# A nanobody against an Edaphobacter STAS domain

The site on this STAS domain-containing protein from Edaphobacter posed a mixed chemical problem. An exposed loop lay beside helices bearing aromatic side chains, with acidic and basic residues nearby. A binder had to cover nonpolar surface while compensating any polar groups that it deprived of water.

Target sequence: MSFRIERLVSEENAIVFIVCGRLDSECLNTLKELIEAEDAKIVLDLSEVTLAGREAATSLAGGDFKGIELRNCPAFLRGWIDTEQERITP

Starting nanobody sequence: QVQLVESGGGSVQAGGSLRLSCAASGSTSSILTAGWFRQAPGKEREGVAALNIPLGITYYADSVKGRFTVSLDNAKNTVYLQMNSLKPEDTALYYCAAVELVLADPLDPRLYSYWGQGTQVTVSA

The predicted pose of the binder on its target:
């Protein structure tokens, strides 16, 4: 299984990365590099994510992607991220 | 590597109950989803029940909701399928499966990496 990342410019000139398929460590690393190359507000659209690896929740909850707007996160992943955030803030 | 061994299959009359066990060994701490699948003669393998391990969320095929229950004993690395009110239509070879991912569709057998050999369940009228 693989991933695909699509890049869009929104009406507000934010960069939207649409993540498709597998949200694993390779995908997260690629996203980090893409985000670092941009000089603009970043949004991650997760509507097309179908499966996720062990590090996805921790990275999105409080890791390298903390503070980046997440859009359309699927329920199976949103619940995991929320649980991870609660562990960080007892 | 993860190894899965099913047990608990057998023959029972309609309305009866069975409990299947799936014992896991190897690098089991990496497993994030476990599932039960079945295949009747002449049919495709289908998802029966699955468990999202990080959140404890369970999933069931419509045909088994209210009758089957999937559960996990972490201490024994064992996943169970409690099957109640069994019907002849439940007759099949039942497989345990596992994968190192959380899944949007955990009843899709094509997404799983590790499989047991299967245990036969036969329900007579």
């Amino acid at each position: 299984m693989s991933f695909r990342i699509e890049r869009l410019v929104s009406e507000e000139n934010a960069i939207v990365f649409i993540v498709c398929g597998r949200l694993d460590s390779e995908c997260l690393n690629t996203l980090k590099e893409l985000i670092e190359a941009e000089d603009a507000k970043i949004v991650l659209d997760l509507s097309e994510v179908t499966l996720a690896g062990r590090e996805a929740a921790t990275s999105l909850a409080g890791g390298d992607f903390k503070g980046i707007e997440l859009r359309n996160c699927p329920a199976f992943l949103r619940g995991w991220i929320d649980t991870e955030q609660e562990r960080i803030t007892p | 590597q993860v190894q899965l061994v099913e047990s608990g299959g057998g023959s029972v009359q309609a309305g009866g109950s069975l409990r299947l066990s799936c014992a896991a060994s190897g690098s089991t701490s990496s497993i994030l989803t476990a599932g039960w699948f079945r295949q009747a003669p002449g049919k495709e393998r289908e998802g029966v029940a699955a468990l999202n391990i990080p959140l404890g969320i369970t999933y069931y095929a419509d045909s088994v909701k209210g009758r089957f229950t999937v559960s996990l004993d972490n201490a024994k690395n064992t996943v169970y399928l409690q099957m109640n009110s069994l019907k002849p239509e439940d007759t099949a070879l039942y497989y345990c499966a596992a994968v190192e991912l959380v899944l949007a569709d955990p009843l899709d057998p094509r997404l799983y990496s590790y499989w047991g050999q299967g245990t036969q369940v036969t329900v007579s009228a």

The structures, and the binding outcomes judged from them, were all computed rather than measured. Residues are numbered sequentially along each chain, not by an antibody scheme.

In the starting model, the binder's CDR3 ran along the target loop, with V102 and A104 making main-chain hydrogen bonds to target A52 and T50. Binder L32 in CDR1, and P54 and L55 in CDR2, gathered around target W80. Each step applied one or more swaps to the best design so far.

## 1. A104R

According to the prediction, the A104R variant bound the target far better than the starting design. Alanine at this CDR3 position had rested against target T50 and F76 and paired with the T50 backbone. Arginine kept those contacts, lay against target E48 and hydrogen-bonded to the backbone of S47 and V49. Its guanidinium group offered several donors to carbonyl oxygens, which probably explained much of the gain. Binder N52 and L55 also picked up contacts with target F76. The swap was kept.

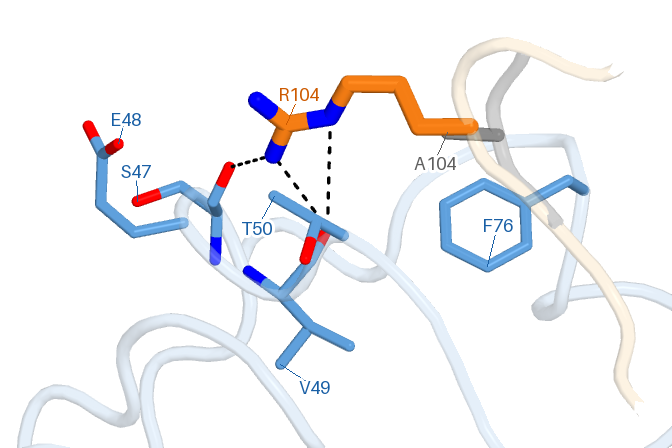
A104R beside target S47, E48, V49, T50 and F76, with the old side chain gray, the new one orange and target residues blue. In every panel, a dashed line is a polar contact in that particular model; the text counts only contacts that most of the models share.

## 2. S113D

Modeling suggested that, upon S113D, the binder gained affinity for the target. Neither serine nor aspartate made a persistent target contact from this CDR3 position in these models, so the contacts did not explain the gain. D113 was carried forward with R104.

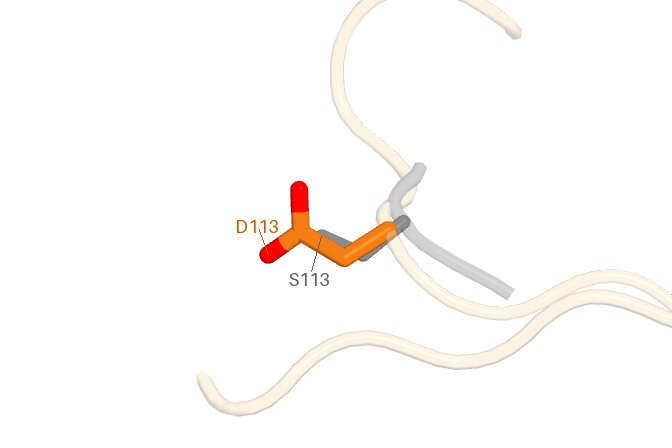
S113D, with no target residue near enough to be drawn.

## 3. P54E/L103A

For binding to the target, P54E/L103A was predicted to be highly beneficial. In CDR2, glutamate preserved proline's contact with target W80 and added a salt bridge to target R54, although it also approached the like charge of target E84. In CDR3, L103 had leaned on target L51, whereas alanine only grazed T50, L51 and F76.

The binder shifted its pose. Its V99 now met target L51, while S29 and L32 in CDR1 lost their contacts. The salt bridge and the room left by a smaller side chain could both have helped, but this step could not separate them. Both swaps were kept.

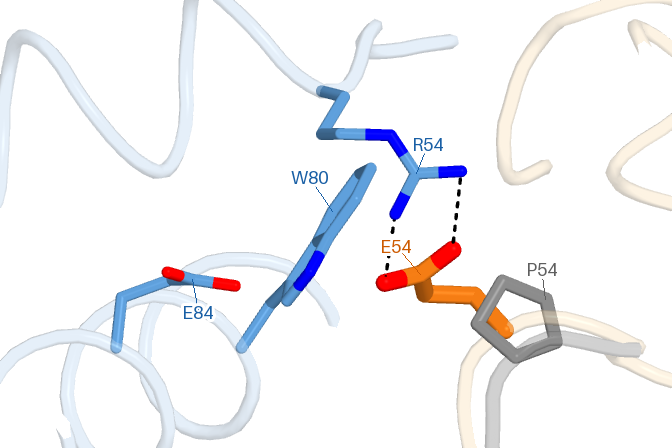
P54E near target R54, W80 and E84, with the old binder laid onto the new pose.

## 4. V102Y

The V102Y variant was predicted to bind far worse than the best design so far. Valine in CDR3 had sat against target F76 and W80 while its backbone bonded to target A52. Tyrosine retained all three contacts, and binder L32 regained target R54. The large, polar-tipped ring was probably a poor fit so close to a backbone pairing. Valine stayed.

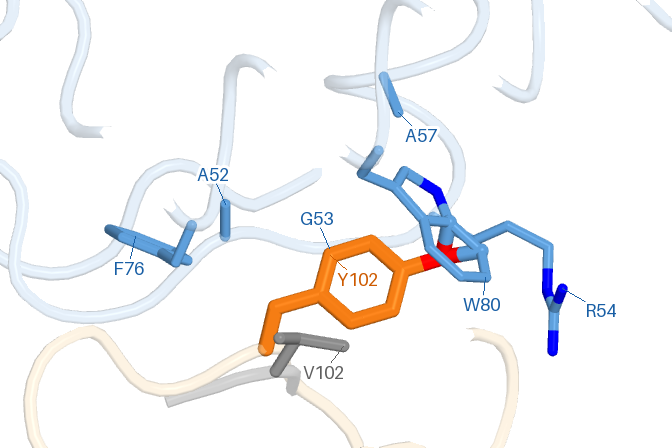
V102Y among target A52, G53, R54, A57, F76 and W80.

## 5. V102L

Upon V102L, the modeled binder lost affinity. Leucine made the same backbone bond to target A52 and touched the same two aromatic rings as valine. Since both residues are aliphatic, the loss suggested that length or branching mattered as well as hydrophobicity. The swap was dropped.

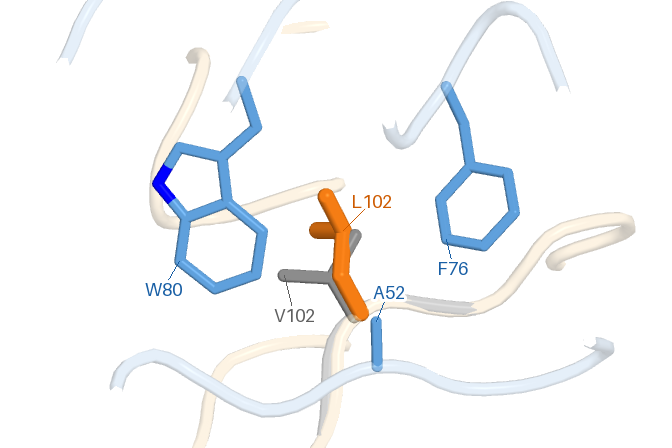
V102L against target A52, F76 and W80.

## 6. V102I

For predicted binding, V102I was harmful. Isoleucine preserved valine's beta branch and its contacts with target A52, F76 and W80, adding just one carbon. Even that addition apparently exceeded what the space comfortably held, and valine was retained.

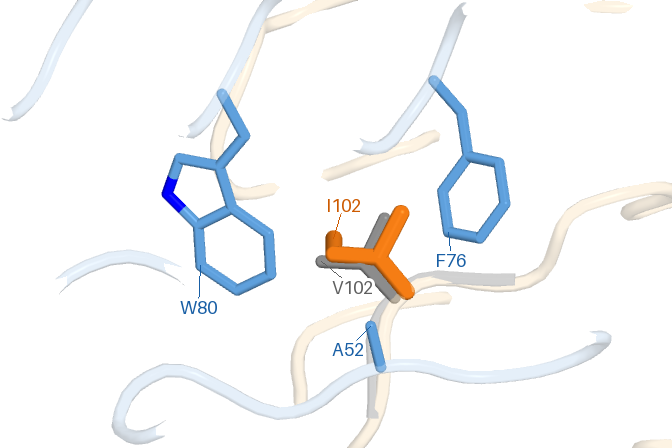
V102I beside target A52, F76 and W80.

## 7. V102T

According to the prediction, the V102T variant bound far worse than the best design so far. Threonine nearly matched valine in shape and kept the contacts with target A52, F76 and W80. It replaced a methyl group with a hydroxyl, however, and the likely cost was removing that hydroxyl from water beside two aromatic rings. The swap was rejected.

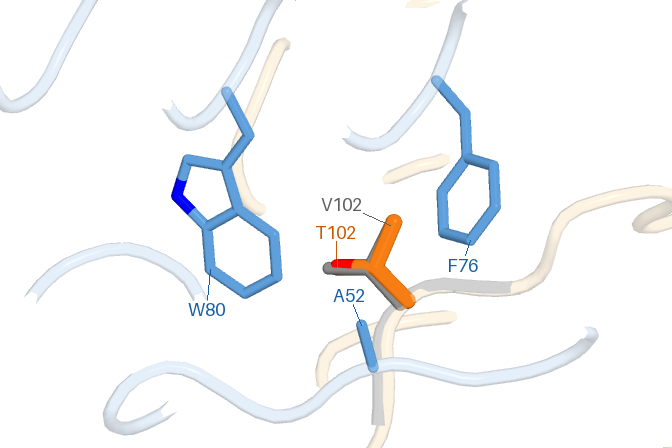
V102T with target A52, F76 and W80.

## 8. D113S

Modeling suggested that the reversion D113S cost the binder affinity. In the best design so far, D113 by now formed a salt bridge with target R22, which the neutral, shorter serine scarcely reached. The result agreed with step 2 and offered a plausible electrostatic reason for keeping aspartate.

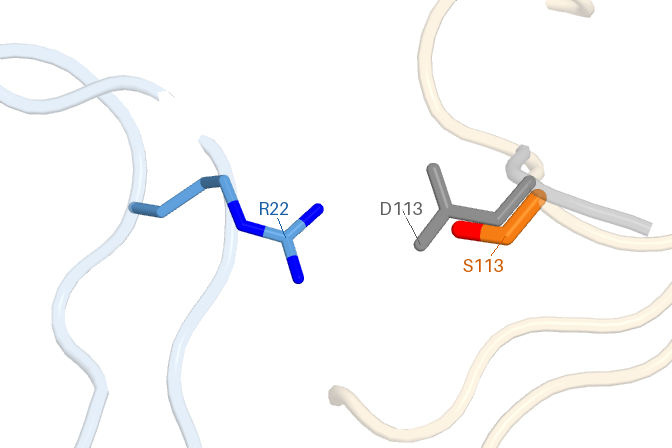
D113S next to target R22.

## 9. E54I

For binding to the target, E54I was predicted to be very harmful. Isoleucine still touched target W80 and removed the like-charge approach to E84, but it gave up the salt bridge with target R54. A new contact between binder L111 and target T50 did not compensate. The ion pair seemed to outweigh the nearby repulsion, and glutamate stayed.

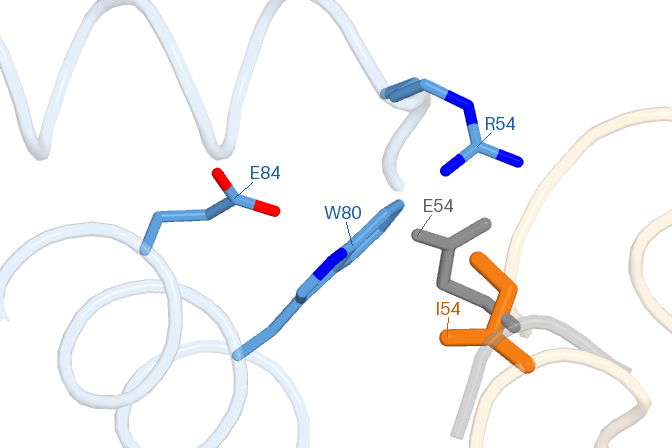
E54I near target R54, W80 and E84.

## 10. D113W

The D113W variant was computed to bind far worse than the best design so far. A bulky neutral indole replaced the carboxylate that had paired with target R22. The binder could not be placed reliably on the target, so lost charge and added bulk remained only possible causes. The swap was discarded.

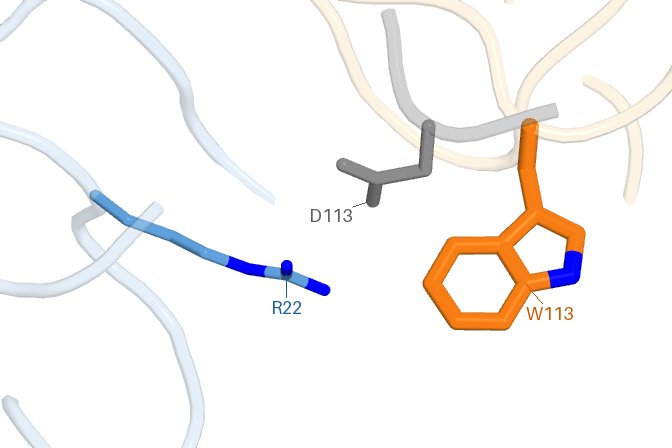
D113W with target R22.

## 11. L101D

Modeling suggested that, upon L101D, the binder lost affinity. This CDR3 leucine had lain against target R22, L51 and A52. Aspartate still touched the latter two, formed a salt bridge with R22 and hydrogen-bonded to the backbone of target G53. These new bonds presumably failed to repay the cost of desolvating a carboxylate and losing leucine's nonpolar surface. Leucine was retained.

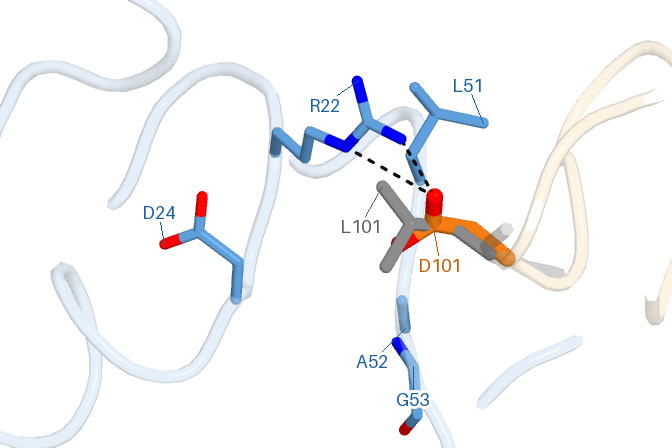
L101D among target R22, D24, L51, A52 and G53.

## 12. V102A

For predicted binding, V102A was severely harmful. Alanine kept the backbone bond to target A52 and remained in touch with F76 and W80, but with two fewer carbons it probably left the space against the rings underfilled. Smaller had thus fared poorly as well as larger, and valine stayed.

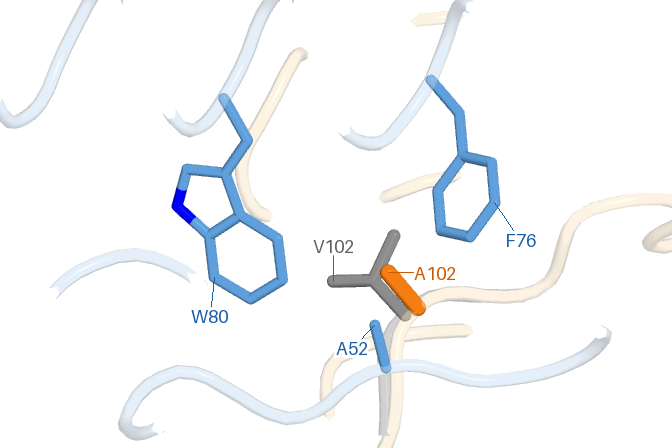
V102A against target A52, F76 and W80.

## 13. E54P/R104A

According to the prediction, the E54P/R104A variant bound worse than the best design so far. Proline kept contact with target W80 but lacked the salt bridge to target R54. Alanine kept the main-chain bond to target T50 but lost the hydrogen bonds to S47 and V49 and the contact with P74. The loss could not be apportioned between the two reversions, and the contacts did not explain why it was milder than that of E54I alone. Neither was adopted.

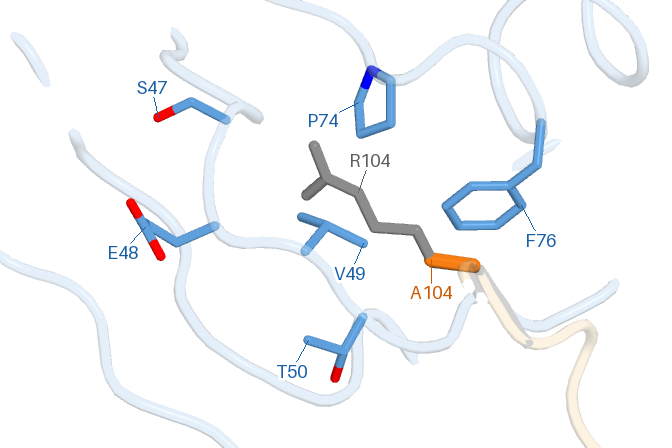
R104A beside target S47, E48, V49, T50, P74 and F76.

## 14. R104P

Upon R104P, the binder's modeled affinity fell sharply. Arginine had engaged the target loop through both side chain and main chain. Proline lacks the guanidinium group and the backbone NH, and it restricts the chain's shape, so it may have disrupted both kinds of bond. No trustworthy pose emerged to confirm this. Arginine stayed.

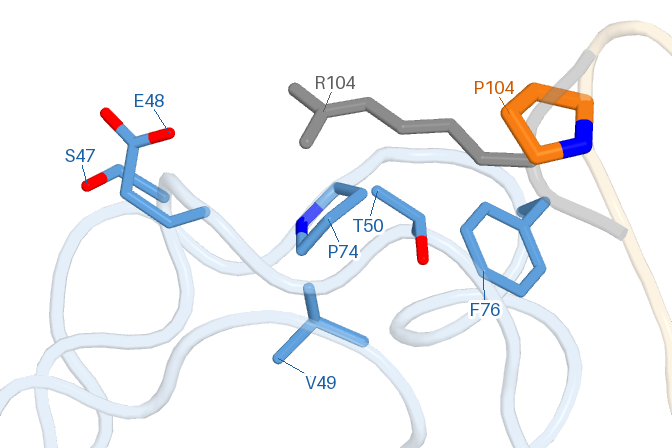
R104P with target S47, E48, V49, T50, P74 and F76.

## 15. L55T/A103H

For binding to the target, L55T/A103H was predicted to be very harmful. In CDR2, leucine had rested on target W80, which threonine only brushed. In CDR3, histidine reached target L51 more fully than alanine had, while binder V99 lost L51 and binder L111 gained T50. Poorer cover of the indole, renewed bulk at binder position 103, or both could have been responsible. The pair was dropped.

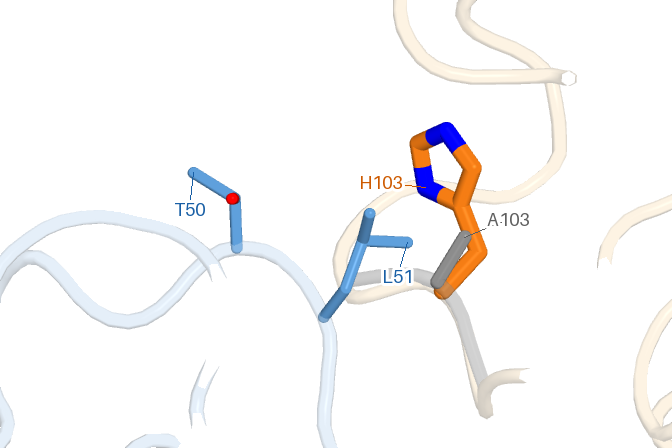
A103H near target T50 and L51.

## 16. L101I

The L101I variant was predicted to bind far worse than the best design so far. Leucine had fitted against target R22, L51 and A52, whereas its isomer gave no dependable model of the complex. Moving the branch closer to the backbone may have disturbed CDR3 beside V102, but there were no reliable new contacts to test that idea. Leucine stayed.

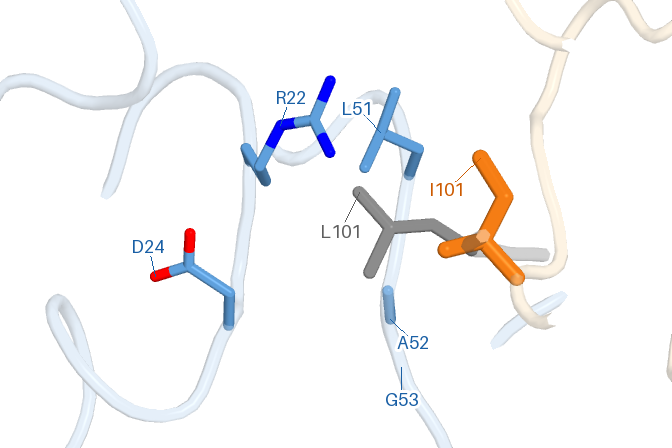
L101I among target R22, D24, L51, A52 and G53.

## 17. L111M

Modeling suggested that, upon L111M, the binder retained about the same affinity. Leucine at this CDR3 position had touched target L51, and the flexible methionine touched T50 as well. Either nonpolar chain seemed adequate, and with no clear advantage the swap was not carried forward.

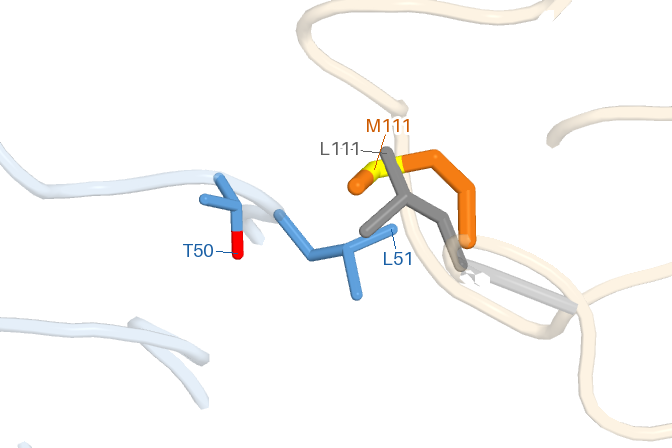
L111M beside target T50 and L51.

## 18. E54Y

For predicted binding, E54Y was harmful. Tyrosine lay against target R54 and W80 and hydrogen-bonded to target E84, where glutamate had met a like charge. Those contacts may have partly replaced the lost salt bridge, which would account for a smaller penalty than isoleucine incurred. Glutamate was retained.

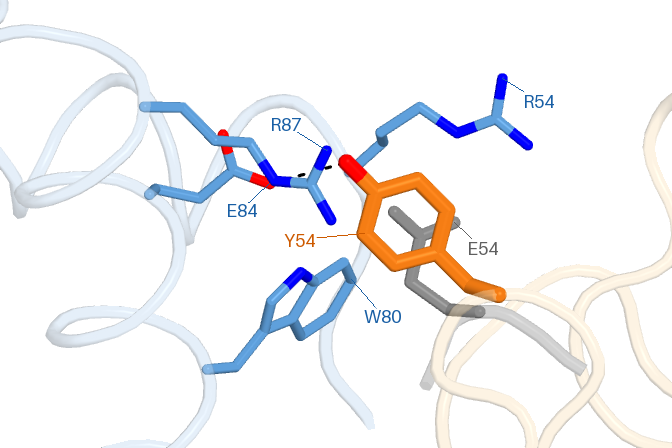
E54Y near target R54, W80, E84 and R87.

## 19. D113V

According to the prediction, the D113V variant bound far worse than the best design so far. The salt bridge to target R22 gave way to a glancing contact, and binder V99 lost touch with target L51. Serine had also removed the charge, at less cost, so valine's branched, nonpolar side chain probably carried a further penalty. Aspartate stayed.

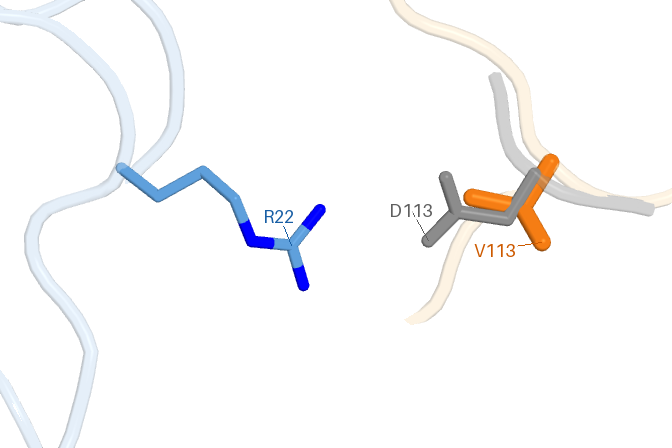
D113V next to target R22.

## The resulting design

The best design overall was P54E/L103A/A104R/S113D, reached in step 3. It was predicted to bind far better than the starting nanobody, and its interface was modeled with confidence.

Final sequence: QVQLVESGGGSVQAGGSLRLSCAASGSTSSILTAGWFRQAPGKEREGVAALNIELGITYYADSVKGRFTVSLDNAKNTVYLQMNSLKPEDTALYYCAAVELVARDPLDPRLYDYWGQGTQVTVSA

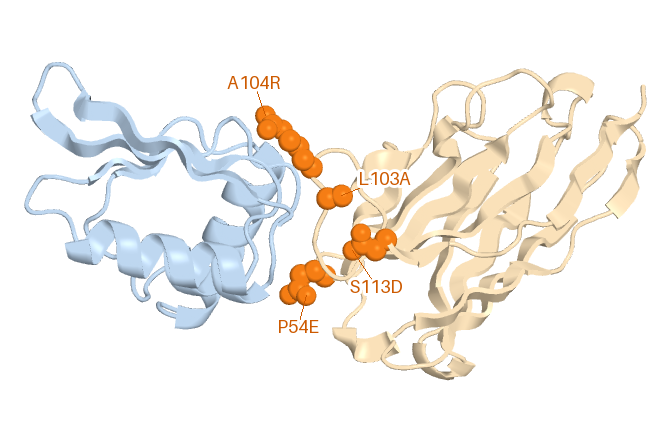
The whole final complex, with the target pale blue, the binder pale orange and the side chains that differ from the start as orange spheres.

## What the target asked of a binder

The predictions favored a CDR3 whose backbone paired with target T50 and A52 and whose nonpolar side chains fitted closely. Valine at binder position 102 suited target F76 and W80, and leucine at 101 suited the surface of target R22, L51 and A52. Binder L55 covered target W80, while V99 and L111 met target L51, with methionine an acceptable alternative at 111. Alanine at binder position 103 belonged to the favored design, although its effect, like that of L55, was never isolated.

Around this core, the predictions favored three charged binder residues: arginine at 104 for the backbone of target S47 and V49, glutamate at 54 for target R54, and aspartate at 113 for target R22. They argued against neutral replacements for either acid, proline at 104, aspartate or isoleucine at 101, and side chains larger, smaller or more polar than valine at 102.